Engineer: The target is a DUF309 domain-containing protein, or possibly one domain of it: MVSDLVDPSEYESLYLAGIQKFNECDYYESHEVWEELWTEYRGPSRKFYQGLIQAAVALYHFGNGNIRGARKLHGSVHGYLEPYGAYYLGLHLNQFLDAFDECLKEVAASTEDFPKIDLDPETLPEIHLDPPPPTTSSAANE

The starting design is a 66-residue minibinder: QRLSARELRDRVLRAVEADASSPEAETLFRRLLEVVSPSVARRMKGKSVAELSLAAVRYYAQKALQ

Predicted starting complex, target first:
């Protein structure tokens, strides 16, 4: 039900800032922003943030040709995120994981140490929270 | 005179979002590709930036900063 959505005022500012970097394909900065949040976080979302960090790092490695690193992290991302169900903190996780898996499907299927697999940027996952964050969010710090 | 990689990325994204088929978008994106990879720039010779999705443009623009 749409009425079960989170209150968008509850989004942590670093959560939103990391999403912005992720959607800009700046996976290195995205993971650093989310790591800052995750380092001090002691609540129930700790492993959720960790899963997002690892998704960003997986895409970073994939884009740089480290297929073995991306493959390892692909499995870890599922381990951290699946326990949160289909929807968590505004993110439709089933849709995100489907897009993430499609992007990395050749990586996940590979068993070679150094396979030649190119990232197809048309398949990159994006994160669009539902409900969207407030328009006055300060996540635009550069 | 010389744009930083970040300034070039920002100008490319603004130009492509405004009109991907414009001469400005084409010129700026080709400059960006020279930073990313001469081989990619060569394969794009004779092709328009408008043939790429915005997601692909963003990806290449971000790689230029690496």
């Amino acid at each position: 039900m749409v009425s079960d959505l989170v209150d968008p005022s509850e989004y942590e500012s670093l959560y939103l800032a990391g999403i912005q970097k992720f959607n800009e394909c700046d996976y290195y900065e995205s993971h650093e922003v989310w790591e800052e949040l995750w380092t001090e976080y002691r609540g129930p979302s700790r492993k959720f943030y960790q899963g997002l960090i690892q998704a960003a790092v997986a895409l970073y490695h994939f884009g740089n040709g480290n297929i073995r690193g991306a493959r390892k992290l692909h499995g870890s991302v599922h381990g951290y995120l699946e326990p949160y169900g289909a929807y968590y903190l505004g993110l439709h996780l089933n849709q995100f994981l489907d897009a993430f898996d499609e992007c990395l499907k050749e990586v996940a299927a590979s068993t070679e140490d150094f396979p030649k697999i190119d990232l197809d940027p048309e398949t990159l996952p994006e994160i669009h929270l539902d409900p969207p964050p407030p328009t006055t969010s300060s996540a635009a710090n550069e | 005179q010389r744009l930083s990689a970040r300034e070039l990325r920002d100008r490319v994204l603004r130009a492509v979002e405004a009109d991907a088929s414009s001469p400005e978008a084409e010129t700026l994106f080709r400059r960006l590709l020279e930073v990313v990879s001469p081989s990619v720039a060569r394969r794009m010779k004779g092709k328009s930036v408008a043939e790429l999705s915005l997601a692909a443009v963003r990806y290449y623009a971000q790689k230029a900063l690496q």

Where do they meet?

Analyst: All structures and binding effects here are inferred by computation, not observed. The binder uses helix 4 and the loop before it. Its Y59 lies against a hydrophobic patch of target C25, L119, P121 and L124, and its A56 and Y60 also touch P121. Around that patch, binder S53, Q62 and K63 hydrogen-bond to target E122, D26 and the G63 backbone, respectively.

Engineer: Call the best design so far the parent. What does Y59A do to it?

Analyst: It is predicted to weaken binding greatly. Alanine removes the ring that covers the hydrophobic patch, and the variant has no reliable placement on the target. That packing probably anchors the interface.

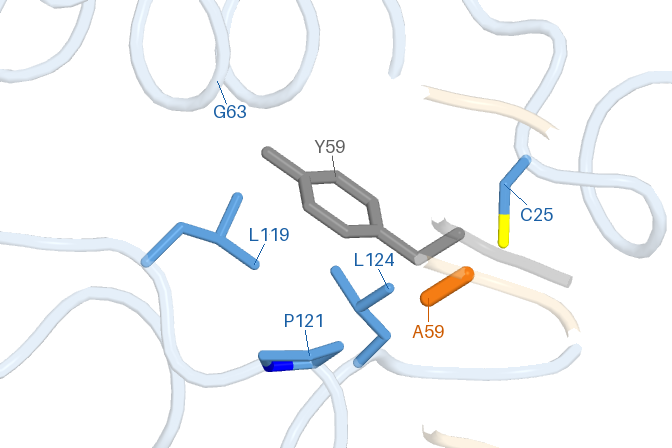
Y59A is overlaid on the parent's pose near target C25, L119, P121 and L124, with the old side chain gray, the new one orange and target residues blue. In every panel, a dashed line is a polar contact in that particular model; the text counts only contacts that most of the models share.

Engineer: What about S53D, in the loop?

Analyst: Predicted binding is weaker. Serine hydrogen-bonds to target E122 through both backbone and side chain. With aspartate the binding geometry is uncertain, plausibly because the two carboxylates repel.

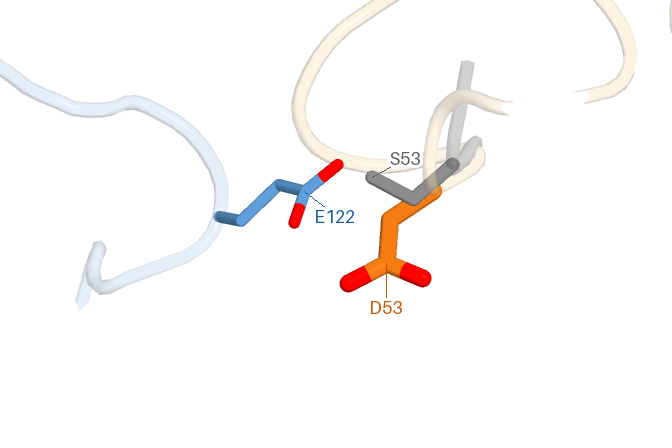
S53D is shown beside target E122.

Engineer: And Y59R?

Analyst: It is predicted to be very damaging, and no dependable complex emerges. Arginine is long, but its charged tip is probably a poor substitute for a ring against the target's leucines and proline.

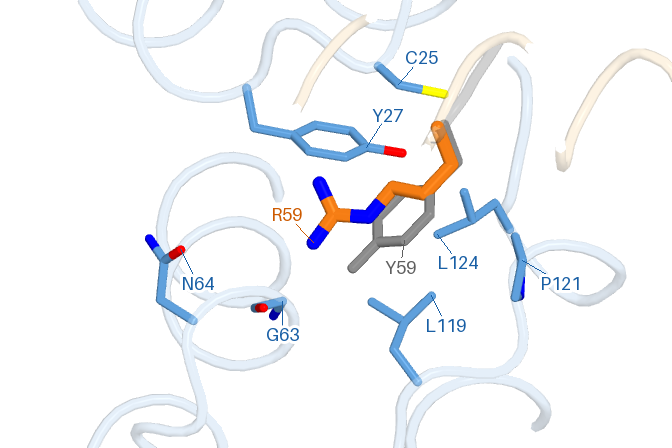
Y59R is overlaid on the parent's pose near target C25, L119, P121 and L124.

Engineer: How does Y60M+Q62M fare, in helix 4?

Analyst: It is predicted to be tolerated, with no clear gain, so the parent stays. M60 gives up tyrosine's contact with target P121, while M62 still rests against target C25 and D26 without glutamine's hydrogen bond. Binder R58 now touches target C25, and binder K63 bonds to target N64, which may offset the losses.

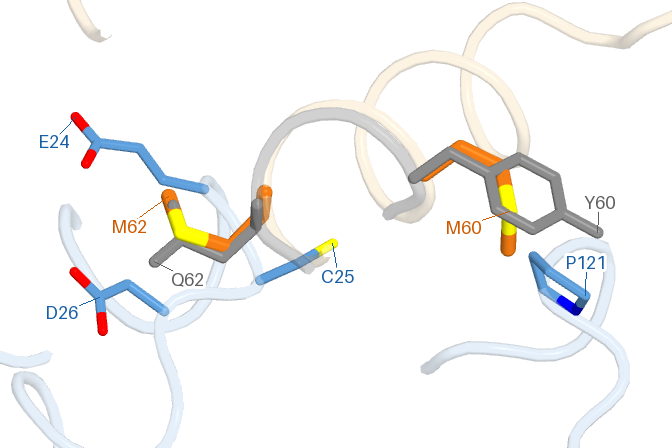
Y60M+Q62M is shown with target E24, C25, D26 and P121.

Engineer: What happens with R58Y+Y59H?

Analyst: Predicted binding is much weaker, and the binder's position becomes unclear. R58 only grazes target N23, E24, C25 and E126, whereas Y59 covers the hydrophobic patch. The smaller, more polar histidine is a plausible cause, though this step doesn't separate the changes.

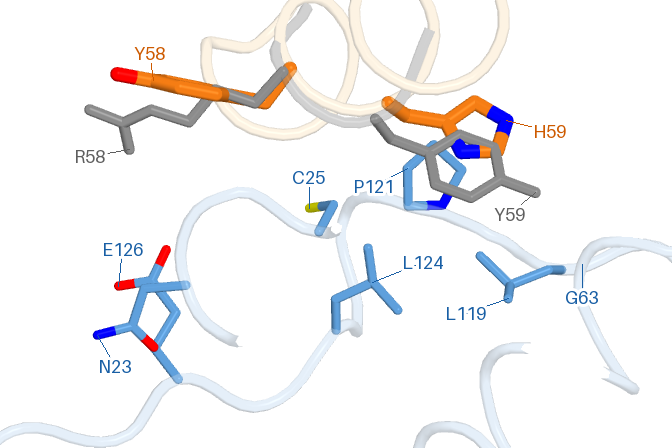
R58Y+Y59H is overlaid on the parent's pose near target N23, C25, P121, L124 and E126.

Engineer: And Y60R?

Analyst: It is predicted to weaken binding. Tyrosine leans on target P121, and the arginine variant cannot be placed with certainty. Since the methionine variant loses that contact without an overall cost, the trouble may be arginine's charge or shape.

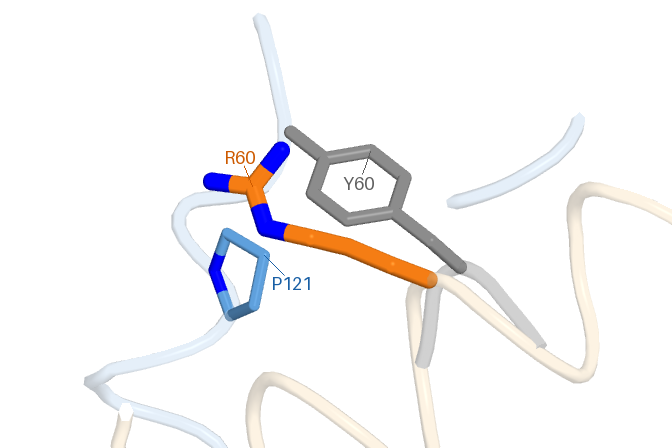
Y60R is shown beside target P121.

Engineer: What does S53R+Y59I do?

Analyst: The pair is predicted to be highly damaging, leaving no trustworthy bound arrangement. It removes both the hydroxyl that bonds to target E122 and the ring on the patch. Branched isoleucine may not replace a flat ring, but either change could be responsible.

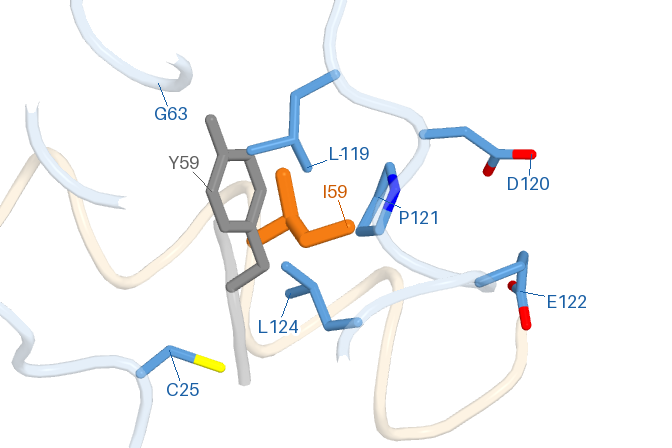
Y59I is overlaid on the parent's pose near target C25, L119, P121 and L124.

Engineer: How about S53T+A55K?

Analyst: It is predicted to strengthen binding greatly, and it becomes the parent. T53 keeps serine's hydrogen bonds to target E122 and adds packing there. In helix 4, A55 scarcely reaches target P121 and E126, but K55 bonds to the backbone of target E122 and L124 and lies along both, as well as E126. An amine suits backbone carbonyls in acidic surroundings, although this step alone can't assign the credit.

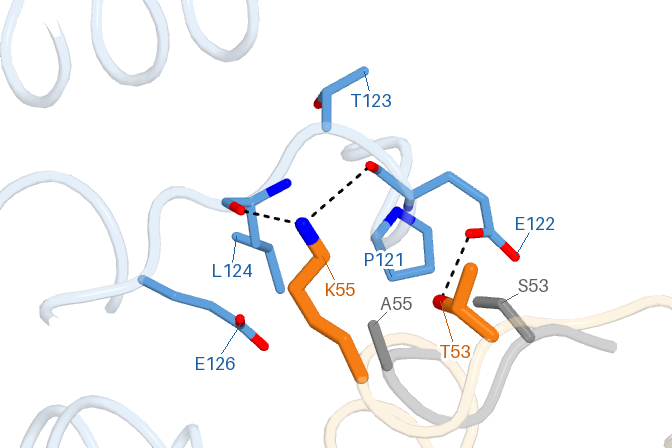
S53T+A55K is shown with target P121, E122, T123, L124 and E126.

Engineer: On that parent, what about L52Y+K63V?

Analyst: Predicted binding is far weaker. Loop position 52 only brushes target E122 with either side chain. The parent's K63 bonds to the target's G63 backbone and N64, whereas short, nonpolar valine makes no lasting contact. Binder A56 also loses its packing on target E122. The missing lysine bonds are a likely contributor.

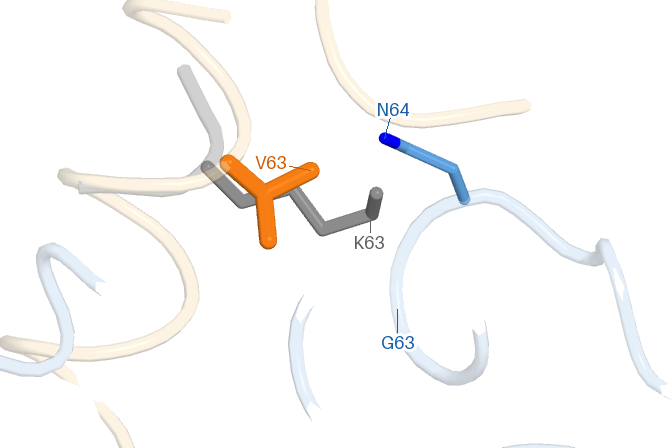
K63V is shown with target G63 and N64.

Engineer: And R31E+T53S?

Analyst: This is predicted to be advantageous, and both changes carry forward. Position 31, in helix 2, has no persistent target contact before or after. The restored serine keeps the bonds to target E122 and drops threonine's packing, so the contacts don't explain the gain. Threonine appears dispensable, which points to K55 for the earlier improvement.

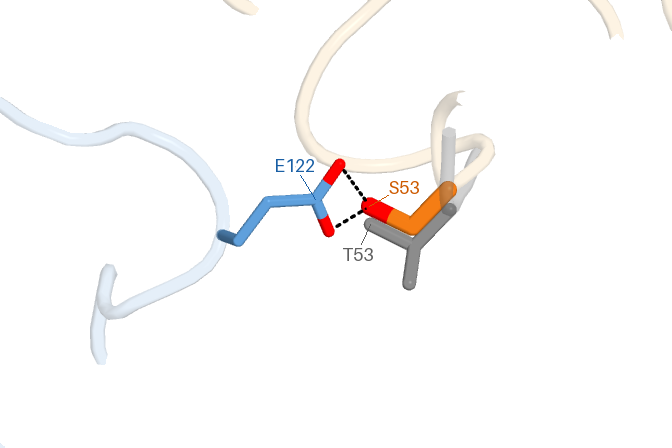
T53S is shown beside target E122.

Engineer: What does K55R do?

Analyst: It is predicted to be tolerated, about level with the parent, so lysine stays. Arginine keeps the backbone bonds to target E122 and L124, loses packing on E122 and forms a salt bridge with target E126. Binder Q62 also gains a hydrogen bond to target D26. Either long, positive donor seems to serve.

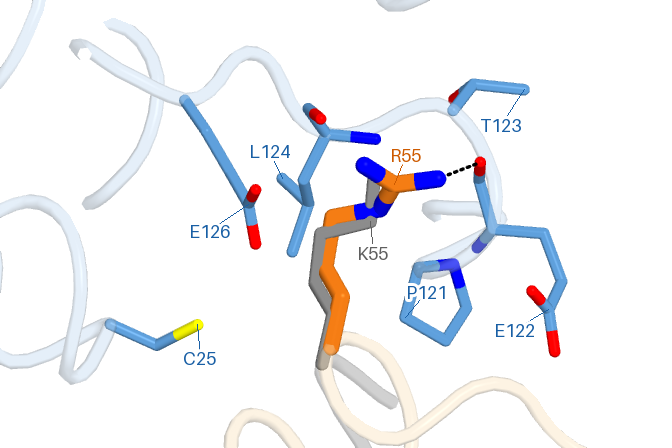
K55R is shown with target E122, L124 and E126.

Engineer: And K55E?

Analyst: It is predicted to weaken binding severely, with no well-defined docking. Glutamate cannot donate lysine's hydrogen bonds to the target backbone, and target E122 and E126 probably repel it.

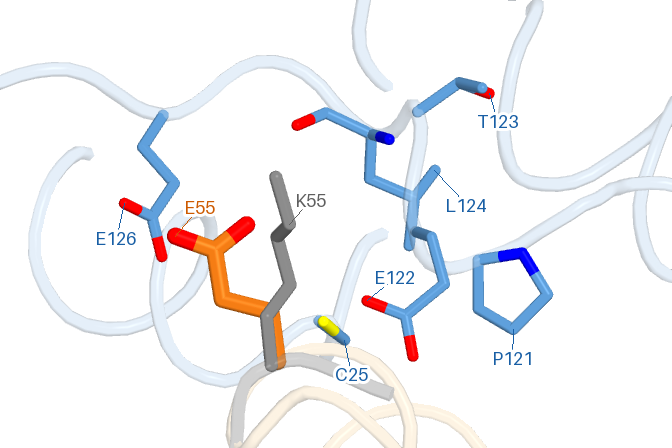
K55E is overlaid on the parent's pose near target E122, L124 and E126.

Engineer: How does R43Y+K63V fare?

Analyst: It is predicted to be very damaging. In the parent, R43 of helix 3 forms a salt bridge with target D118, and K63 bonds to target G63 and N64. Neither replacement holds on to the target, so separate polar attachments go together.

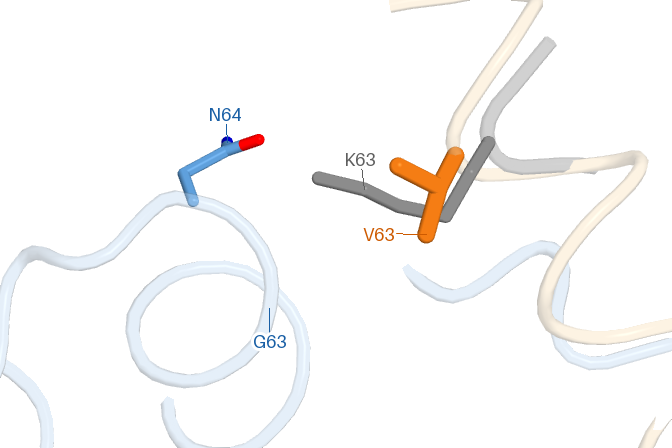
K63V is shown beside target G63 and N64.

Engineer: What about R43Y alone?

Analyst: Predicted binding is weaker, though by less than for the pair. Neutral tyrosine loses the salt bridge to target D118 and offers nothing in its place. The comparison suggests that K63V carries its own cost.

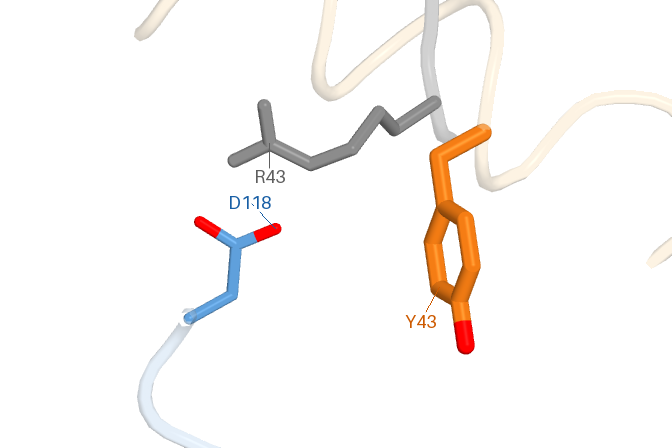
R43Y is shown beside target D118.

Engineer: And L54R+K55P, early in helix 4?

Analyst: The pair is predicted to weaken binding sharply. Position 54 makes no consistent target contact either way. P55 still touches target E126 but loses lysine's bonds and packing with target E122 and L124, and it may distort the helix. A new contact between binder R58 and target E24 apparently doesn't compensate.

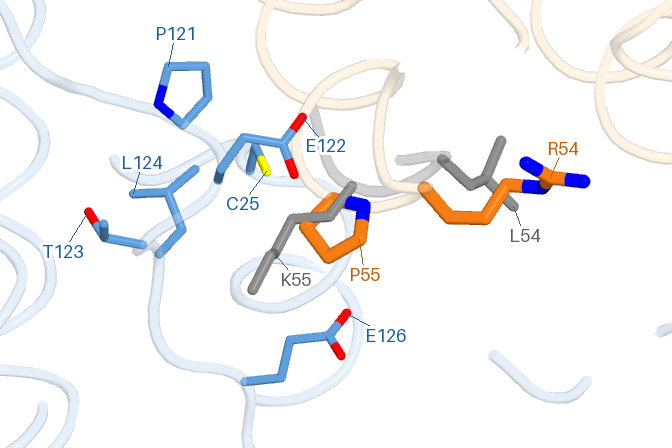
L54R+K55P is shown with target E122, L124 and E126.

Engineer: What does R9H do, in helix 1?

Analyst: Predicted binding is stronger, and this becomes the parent. Neither arginine nor histidine steadily engages the target, so the contacts leave the gain unexplained.

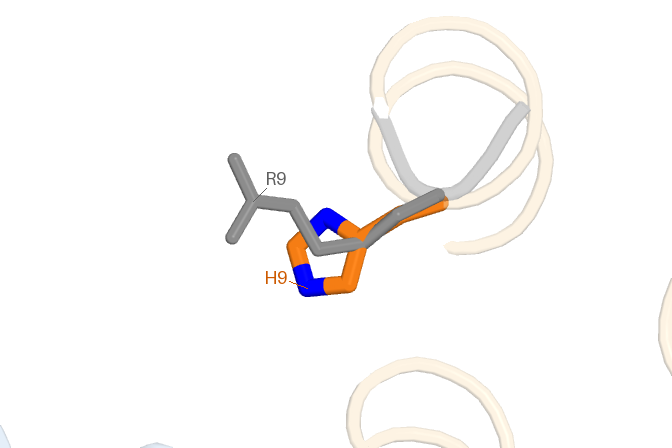
R9H is shown with no target residue close enough to draw.

Engineer: How about L52R?

Analyst: It is predicted to be damaging, so leucine stays. Both side chains only skim target E122, and the contacts reveal no cause. A positive charge near an acidic residue doesn't guarantee a salt bridge.

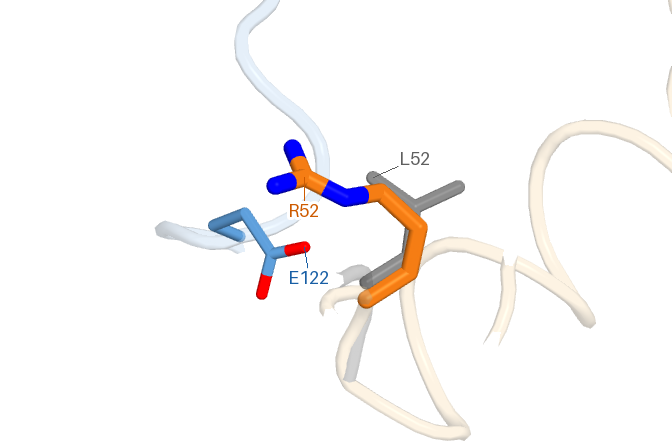
L52R is shown beside target E122.

Engineer: Which design comes out best overall?

Analyst: The one carrying R9H+R31E+A55K, with position 53 back to serine. Its predicted binding is much stronger than the starting design's, and its interface is modelled with confidence. Its sequence is: QRLSARELHDRVLRAVEADASSPEAETLFRELLEVVSPSVARRMKGKSVAELSLKAVRYYAQKALQ

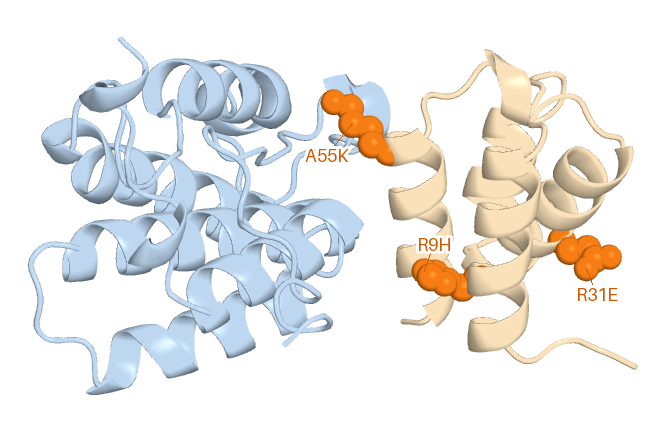
The final complex shows the target in pale blue and the binder in pale orange, with the side chains changed by R9H+R31E+A55K as orange spheres.

Engineer: So what does this target want from a binder?

Analyst: The predictions favor an aromatic anchor surrounded by hydrogen-bond donors. Binder Y59 covers target C25, L119, P121 and L124, supported by binder A56 and Y60. Lysine or arginine at 55 reaches the backbone of target E122 and L124, and serine or threonine at 53 bonds to E122. Binder K63 holds target G63 and N64, and binder R43 can pair with target D118. In the final model, binder R58 also forms a salt bridge with target E126.

Positions 60 and 62 accept methionine together, and H9 and E31 belong to the favored design for reasons the contacts don't show. The predictions argue against replacing Y59, putting acidic residues at 53 or 55, placing arginine at 52 or 60, and removing the positive donors at 43, 55 or 63.